# Fitting a two-helix minibinder to a bacterial acyloxyacyl hydrolase

Our starting design is a 66-residue minibinder with an aspartate-rich tail followed by two helices joined by a loop. It lies mainly across the strands of its target, an acyloxyacyl hydrolase from Pseudomonadota. Every structure and binding outcome here is computed, not measured.

Target sequence: MYSKFIKSLSIVTLLLTSISTARSEGFTYSIGNFDHSDDKKKAAMFQLDYDSDRKLFGSPIGDFKPVIGFLLTEDKAKYGYAGVRIDYKLANNSILISPSFTPGVYGKGDGKDLGHAIEFKSQVRAALNLSPTANIGISYSHISNASLGNKNPGANNYSIGFQKNF

Starting binder: DDDDDDDDDDDDDDNKEQSAFAEKAFFKFFKLVAKVLFNGNLSPEEEEEAPELLLLFMDMFFKSFQ

The two are predicted to dock like this:
């Protein structure tokens, strides 16, 4: 009988929602289209990000905070990355705009050859609050090896994602 | 050989040097991000270096839109 497991999961879920503060730390779960403009190489993708609320450094345009994540595609392409984001909360904290820049390592699997293992991702996420600790949004990103490779085809991606904060 | 003009591969050497430099900078930047993710603090030198590494990568990245 799994009733203890369900009770434990419910308690953890309740505790996470009970720690509901105006924090930006959390996980974002996204699905989307990897390189959507390339009919031959586009692929469904899954992306998971962890946003830390710790400041890496400050600046006149905001606090740069760590983000780490990865994406996987249906063609077994893999991209793991770590970098920084800024969170802009607008409209009385109902809208989140979050640009990010994340260097990382890419393996093509059976998917698109991006020309180098080192790849950089520039992303903008726009999200609407569902609650003090949850939002849903869309993201658009560009991946490039910054001409470190002999070729730099790049990838343009869009996704829809759900973020849970704690 | 006396050939001064080699059509084949001089651009590749520049890319390899840039790639090696970028790889070192990439791992340095990744270590700084990871340190903060695991509740470490950046030293004063690291706090100065982190934004410089970020600007380097962003400059390279946006120039690649040519």
């Amino acid at each position: 009988m799994y009733s203890k497991f369900i009770k434990s999961l419910s308690i953890v879920t309740l505790l996470l929602t009970s720690i509901s503060t105006a924090r930006s730390e959390g996980f974002t779960y996204s699905i989307g289209n990897f390189d959507h403009s390339d009919d031959k190489k586009k692929a469904a993708m899954f992306q998971l990000d962890y946003d830390s609320d710790r400041k890496l450094f400050g600046s006149p345009i905001g606090d740069f905070k760590p983000v780490i994540g990865f994406l996987l595609t249906e063609d077994k392409a893999k991209y793991g990355y770590a970098g920084v984001r800024i969170d802009y909360k607008l409209a009385n904290n109902s809208i989140l705009i979050s640009p990010s820049f994340t260097p990382g390592v890419y393996g093509k699997g059976d998917g698109k050859d991006l020309g180098h293992a080192i790849e950089f991702k520039s992303q903008v996420r726009a999200a609407l609050n569902l609650s003090p600790t949850a939002n849903i949004g869309i993201s658009y990103s560009h991946i490039s090896n910054a001409s470190l490779g002999n070729k730099n085809p790049g990838a343009n991606n869009y996704s829809i994602g759900f973020q849970k904060n704690f | 050989d006396d050939d001064d003009d080699d059509d084949d591969d001089d651009d590749d050497d520049d890319n390899k040097e840039q790639s090696a430099f970028a790889e070192k900078a990439f791992f340095k930047f990744f270590k700084l991000v990871a340190k903060v993710l695991f509740n470490g603090n950046l030293s004063p030198e690291e706090e100065e270096e982190a934004p410089e590494l970020l600007l380097l990568f962003m400059d390279m990245f946006f120039k690649s839109f040519q």

In helix 1, binder F26, F29 and F30 cover the area around target P103 and A82, while binder V36 and L37 meet target P66. The connecting loop hydrogen-bonds to target R54. Helix 2 sets binder L54, F57, M58 and F61 around target F101.

Substitutions are always in the binder. Each variant is compared with the baseline, the best design so far.

## 1. F26W and L54V

What happens if one helix gains bulk while the other loses some?

Result: Predicted binding is much weaker, and the variant has no reliable placement. Binder F26 normally covers target P103, G104, V105 and I118, while binder L54 meets target F64, V84 and F101. Tryptophan may fit awkwardly or valine may fall short, but the pair cannot tell us which.

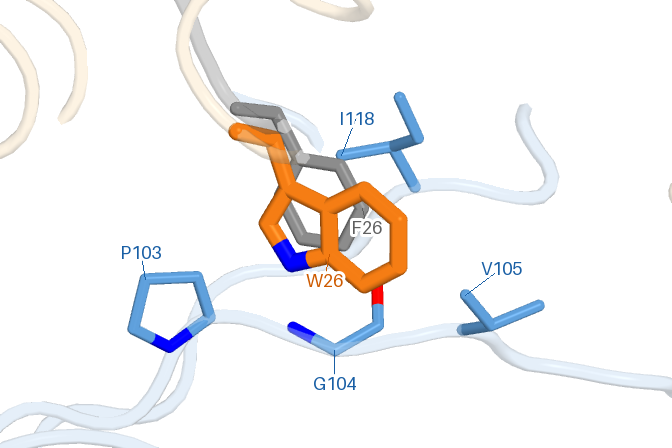
F26W near target P103, G104, V105 and I118, with the old side chain gray, the new one orange and target residues blue. The close-ups each come from a single predicted structure, whose polar contacts are dashed; the text goes by what most predictions agree on, which may be fewer bonds.

## 2. L54E and F62L

How does helix 2 fare with a new charge and one less ring?

Result: The calculation strongly disfavors the variant and finds no convincing pose. Binder F62 has no consistent target contact, so suspicion falls on L54E. A carboxylate among target F64, V84 and F101 would give up water without gaining a polar partner.

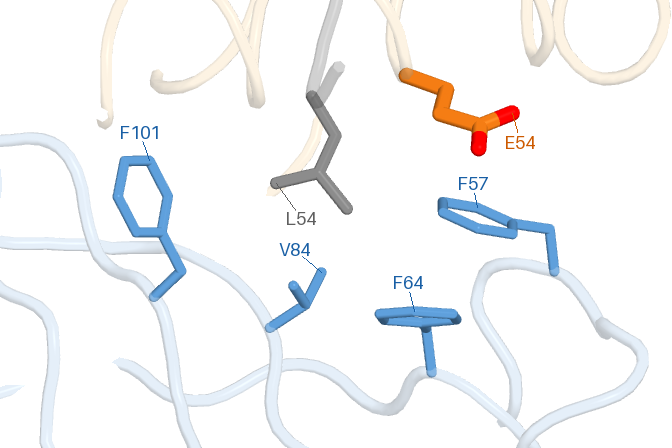
L54E laid onto the earlier design's pose, near target F57, F64, V84 and F101.

## 3. D12A and A50L

What about removing a tail charge and enlarging an alanine in helix 2?

Result: The variant is predicted to bind worse. Binder position 12 stays clear of the target, while leucine 50 adds target L56 to the alanine's contact with target F57. Elsewhere, contacts shift: binder F29 gains target G83, but binder V33 loses it and V36 leaves target P66. Extra local packing may come at the cost of reseating helix 1.

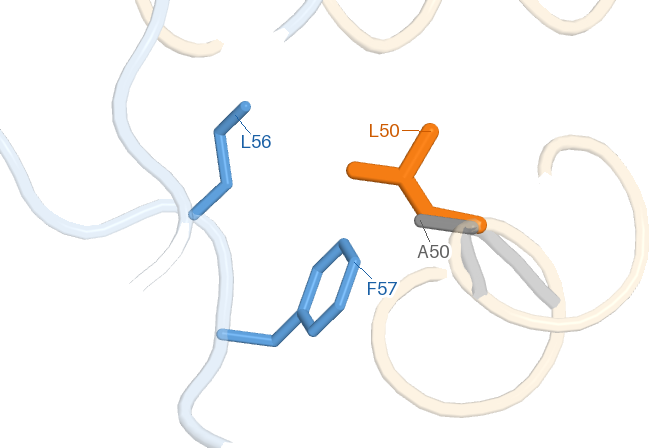
A50L beside target L56 and F57.

## 4. F29Y and V36A

Can helix 1 take an added hydroxyl and a shortened side chain?

Result: Predicted affinity is far lower, with the binding position uncertain. In the baseline, binder F29 rests on target P103, and binder V36 on target R54, L56 and P66. Both substitutions reduce hydrophobic character at the interface, so either could be responsible.

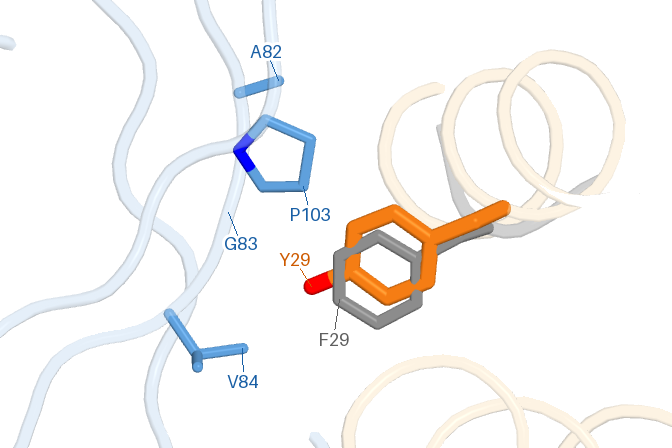
F29Y near target A82, G83, V84 and P103.

## 5. V33F and F62H

What does a new aromatic ring in helix 1 do alongside a histidine in helix 2?

Result: Predicted binding is much weaker, and no dependable complex emerges. Binder V33 sits against target G83, whereas binder F62 makes no lasting contact. Glycine lets a helix approach closely, so a phenyl ring might wedge the surfaces apart, though F62H could also contribute.

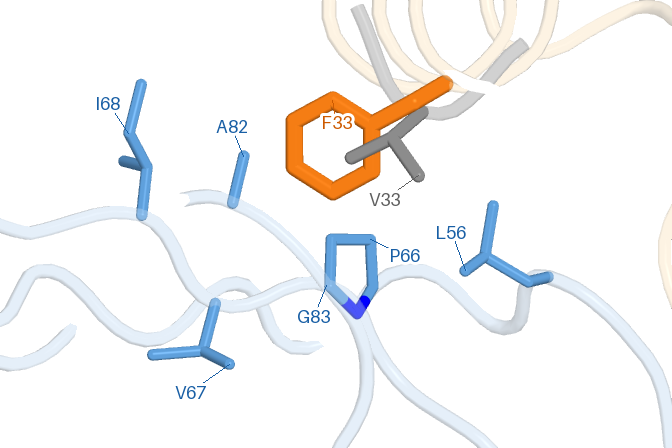
V33F near target P66, I68, A82 and G83.

## 6. V36L

How much does one extra carbon near the end of helix 1 matter?

Result: This substitution alone is strongly disfavored, leaving the pose unresolved. Binder V36 touches target R54, L56 and P66, and its backbone hydrogen-bonds to that arginine. Leucine is longer and branches farther out, which this baseline may struggle to accommodate, but there are no reliable new contacts to check.

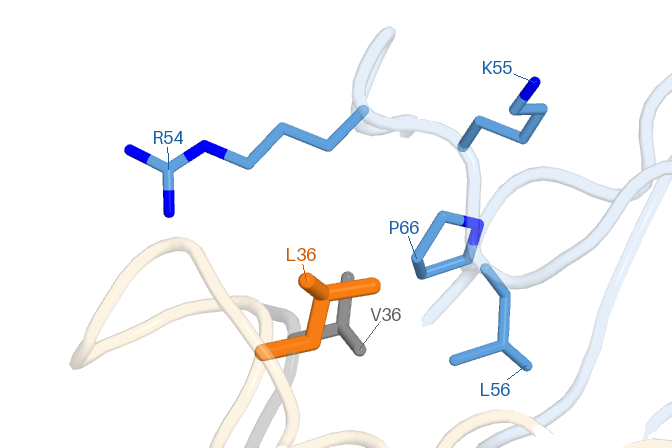
V36L near target R54, K55, L56 and P66.

## 7. V36L and F65P

Does the answer change when proline enters the end of helix 2 as well?

Result: Again the variant is predicted to bind far worse, with no trustworthy placement. Proline removes the binder ring that meets target H142 and tends to disrupt helices. However, V36L already produces a large drop, so we cannot judge proline's own cost.

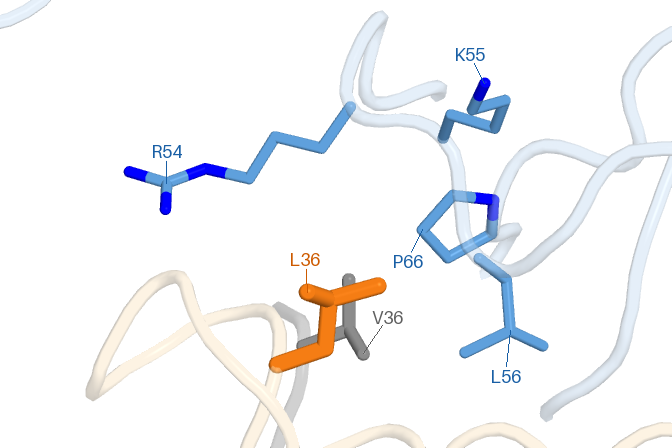
V36L, from the variant with F65P, near target R54, L56 and P66.

## 8. L32M and M58R

What if helix 1 gains a methionine and helix 2 trades one for arginine?

Result: Predicted affinity falls sharply, and the binder's location is uncertain. Binder L32 only grazes target L56, while binder M58 lies against target F101. Putting a charge into that hydrophobic patch is the likelier problem, although it is not tested alone.

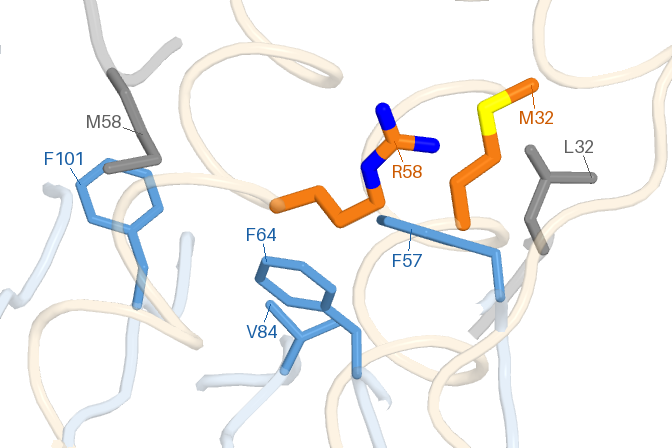
The M58R and L32M variant laid onto the earlier design's pose, near target F57, F64, V84 and F101.

## 9. D11L and P51M

What follows from placing leucine in the tail and methionine early in helix 2?

Result: Predicted binding is stronger, and this variant becomes the baseline. Where aspartate had no stable contact, binder L11 meets target H116 and G149. The backbones of binder D10 and D12 now hydrogen-bond to target N150, and binder N15 bonds to the backbone of target S147, though binder V33 leaves target G83.

Binder M51 keeps proline's contact with target F57 and may steady the helix. The leucine plausibly anchors the tail, but neither substitution can claim the gain alone.

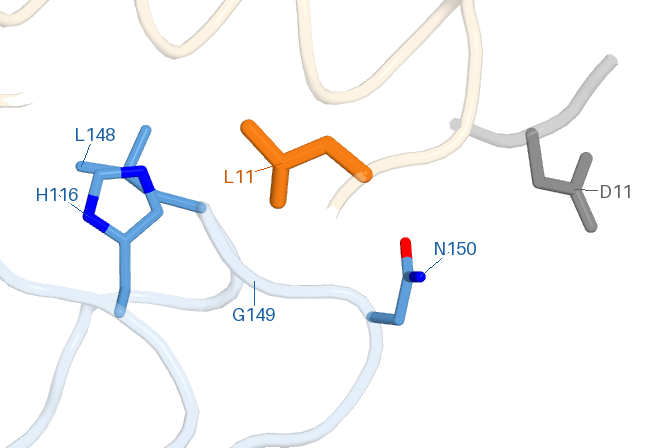
D11L near target H116, L148, G149 and N150, with the old binder laid onto the new pose.

## 10. F61Y

What does a single hydroxyl do late in helix 2?

Result: The calculation favors it, so F61Y is carried forward. The binder's ring keeps its contacts with target F101, F120, S122, H142 and S144. Tyrosine adds hydrogen bonds to target S122 and the backbone of H142. The gain likely comes from finding polar partners while preserving the packing.

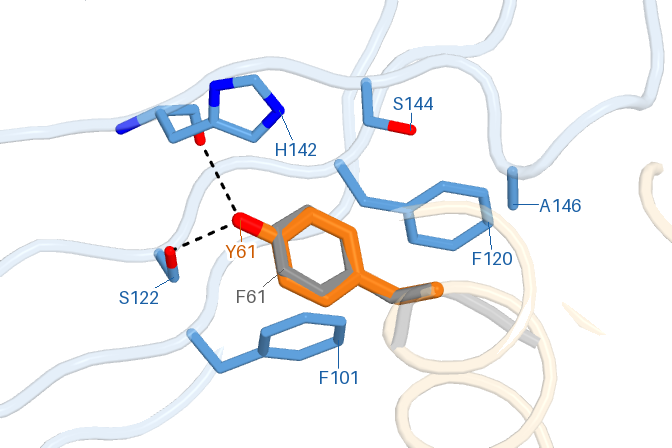
F61Y among target F101, F120, S122, H142 and S144.

## 11. L37W and M58V

How does a larger residue ending helix 1 combine with a smaller one in helix 2?

Result: The variant is predicted to bind much worse. Binder W37 keeps leucine's contacts with target Y50, P66 and I68 and adds S52 and V67. Binder V58 still touches target F101. These contacts do not explain the drop, and touching more residues is evidently no guarantee of a better design.

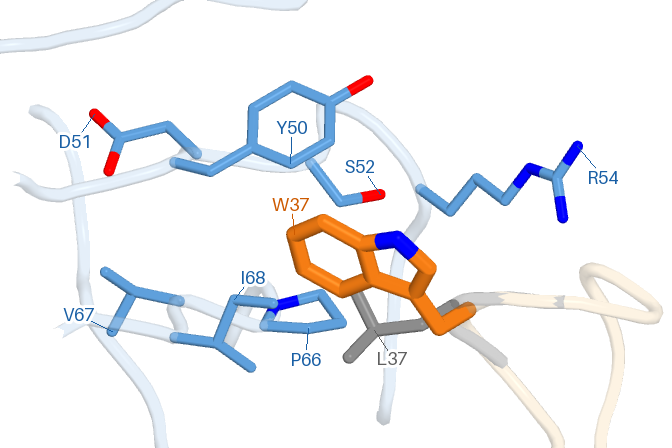
L37W near target Y50, S52, P66, V67 and I68.

## 12. F29Y

What does this helix 1 hydroxyl do on its own?

Result: Predicted affinity is far lower. Binder F29 lies against target G83 and P103. Tyrosine keeps P103 and hydrogen-bonds to the backbone of target A82 and G83, but binder V36 loses its packing against target R54 and P66, and binder L37 leaves target Y50. Unlike at position 61, satisfying the hydroxyl seems to disturb the surrounding fit, which may also bear on variant 4.

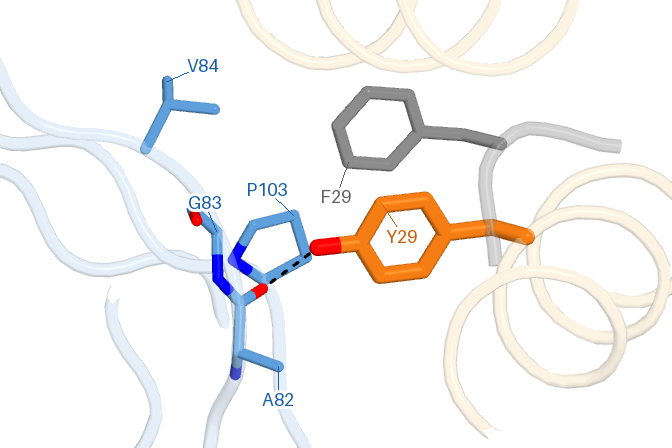
F29Y beside target A82, G83, V84 and P103.

## 13. N15K and F26I

What if helix 1 gains a lysine at its start and loses a ring in its middle?

Result: Predicted affinity is higher, and both substitutions join the baseline. Binder N15 rests on target L148 in the previous baseline, while K15 meets target G149 and hydrogen-bonds to the backbone of S147.

Binder I26 keeps target P103, exchanging G104 and V105 for I118 and F120, and binder F30 now reaches P103 too. The smaller side chain may let the helix settle, though the lysine could equally drive the gain.

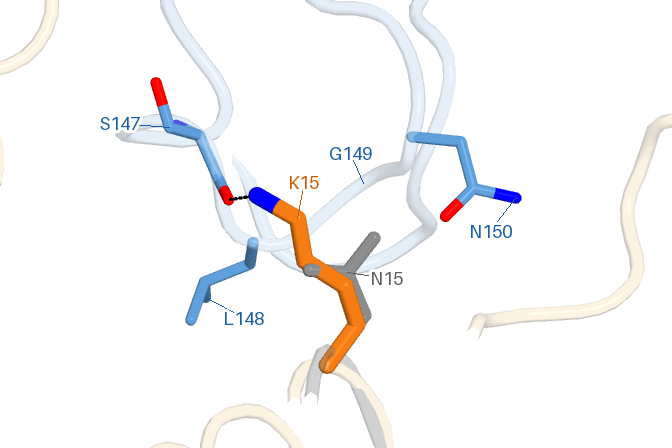
N15K near target S147, L148, G149 and N150.

## 14. D7L and V36L

How does leucine 36 fare on this baseline, paired with another tail leucine?

Result: Predicted binding is essentially unchanged, so the baseline stays. Binder L7 meets target D113, where aspartate had no regular partner. Binder L36 keeps valine's packing and adds a backbone hydrogen bond to target R54, while binder L42 leaves target L56. The contrast with variant 6 suggests that the cost of V36L depends on the rest of the binder.

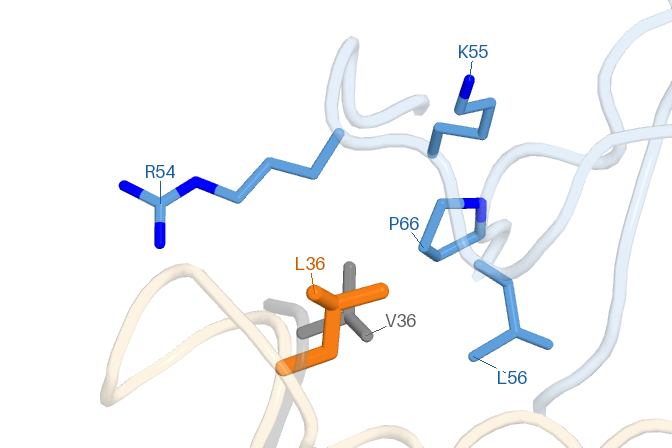
V36L, from the variant with D7L, beside target R54, L56 and P66.

## 15. D7L and E47Q

What about removing negative charges from both the tail and helix 2?

Result: The calculation shows no clear preference, and neither substitution is kept. Binder Q47 touches target F57 just as glutamate does, suggesting that this contact needs no charge. Binder L7 now meets target K151 instead of D113, hinting that it has no fixed docking site.

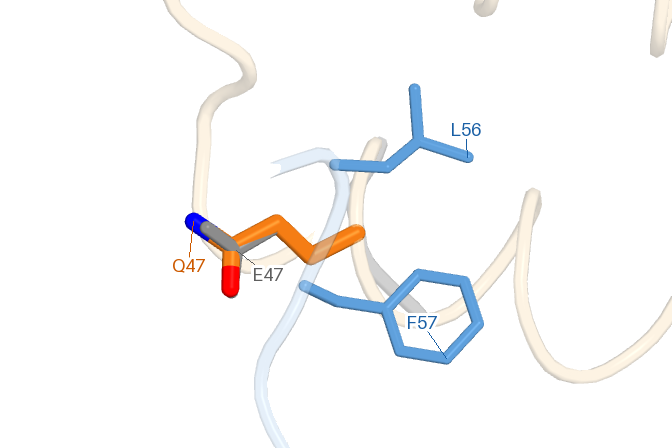
E47Q near target L56 and F57.

## 16. V36L and E47Q

What happens when these substitutions, one in each helix, come together?

Result: Predicted affinity is about the same, and the baseline stands. Binder L36 again keeps its packing and bonds through its backbone to target R54, while binder Q47 only brushes target L56 and F57. Binder F29 and L54 pick up those two target residues as binder L42 and A50 lose them, so the changes may simply balance.

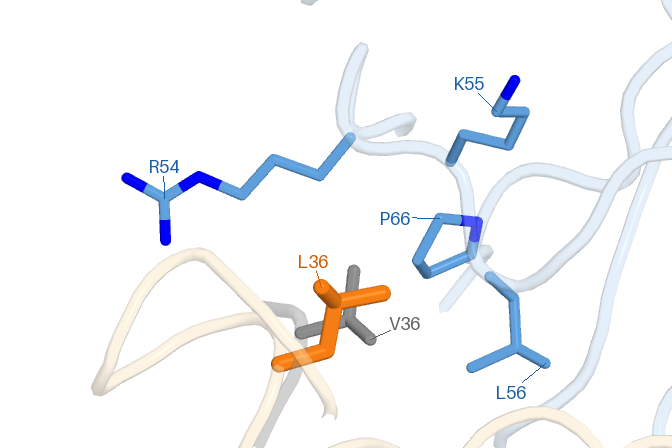
V36L, from the variant with E47Q, beside target R54, L56 and P66.

## 17. S19V and I26W

How does helix 1 respond to two larger hydrophobic side chains?

Result: Predicted binding is much weaker. Binder V19 touches target H116 and L148 but cannot make serine's hydrogen bond to H116. Nearby, binder L11 leaves that histidine and binder D12 loses its bond to target N150. Binder W26 trades target I118 and F120 for G104 and V105, and binder F30 loses target P103. Both the tail and the helix appear unsettled.

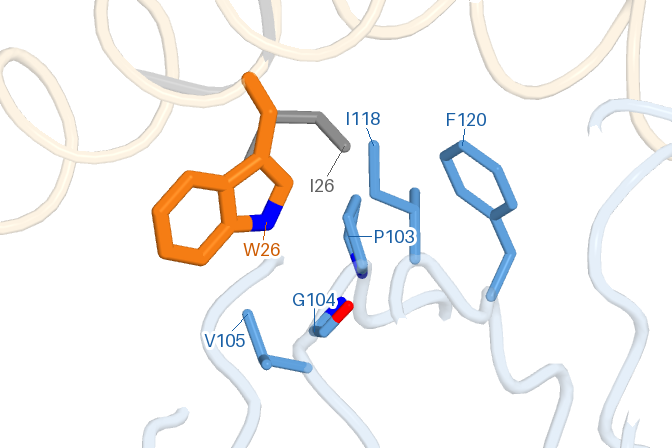
I26W, from the variant with S19V, near target P103, G104, V105, I118 and F120.

## 18. I26W

What does the tryptophan do by itself?

Result: It is predicted to bind worse, though less severely than the pair. Binder W26 again leaves target I118 and F120, and binder F30 again loses target P103, despite new hydrogen bonds from the connecting loop to target R54. The large ring probably fits less well than isoleucine. The milder drop also suggests that S19V carries its own cost.

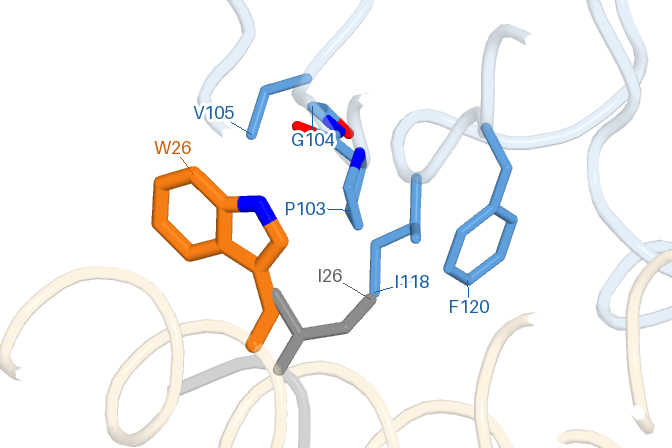
I26W alone, near target P103, G104, V105, I118 and F120.

## What this target wants from a binder

The best design is variant 13, carrying D11L, N15K, F26I, P51M and F61Y. It is predicted to bind far better than the starting design, and its modelled interface is confident.

Final binder: DDDDDDDDDDLDDDKKEQSAFAEKAIFKFFKLVAKVLFNGNLSPEEEEEAMELLLLFMDMYFKSFQ

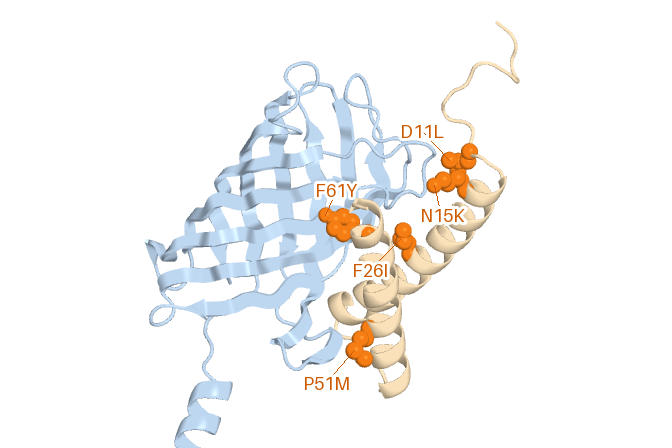
The whole final complex, with the target pale blue, the binder pale orange and side chains that differ from the start shown as orange spheres.

The predictions favor a hydrophobic face with a few well-placed polar groups. Helix 1 presents binder I26, F29 and F30 around target P103, with V36 and L37 at target P66. Helix 2 gathers nonpolar binder L54, F57 and M58 around target F101, with M51 on target F57. The clearest individual gain is binder Y61, whose hydroxyl finds target S122 and the H142 backbone.

At the binder's N-terminal end, the favored arrangement has hydrophobic L11 and polar K15 and S19 against the target loops bearing H116 and S147 to N150.

The predictions argue against tryptophan at binder position 26 and tyrosine at 29. Paired substitutions suggest, less firmly, avoiding charge or shorter side chains at 54 and 58, extra bulk at 33, 37 and 50, and loss of the hydroxyl at 19. Leucine at 36 is at best neutral. Throughout, a new contact is worth judging by what it displaces elsewhere.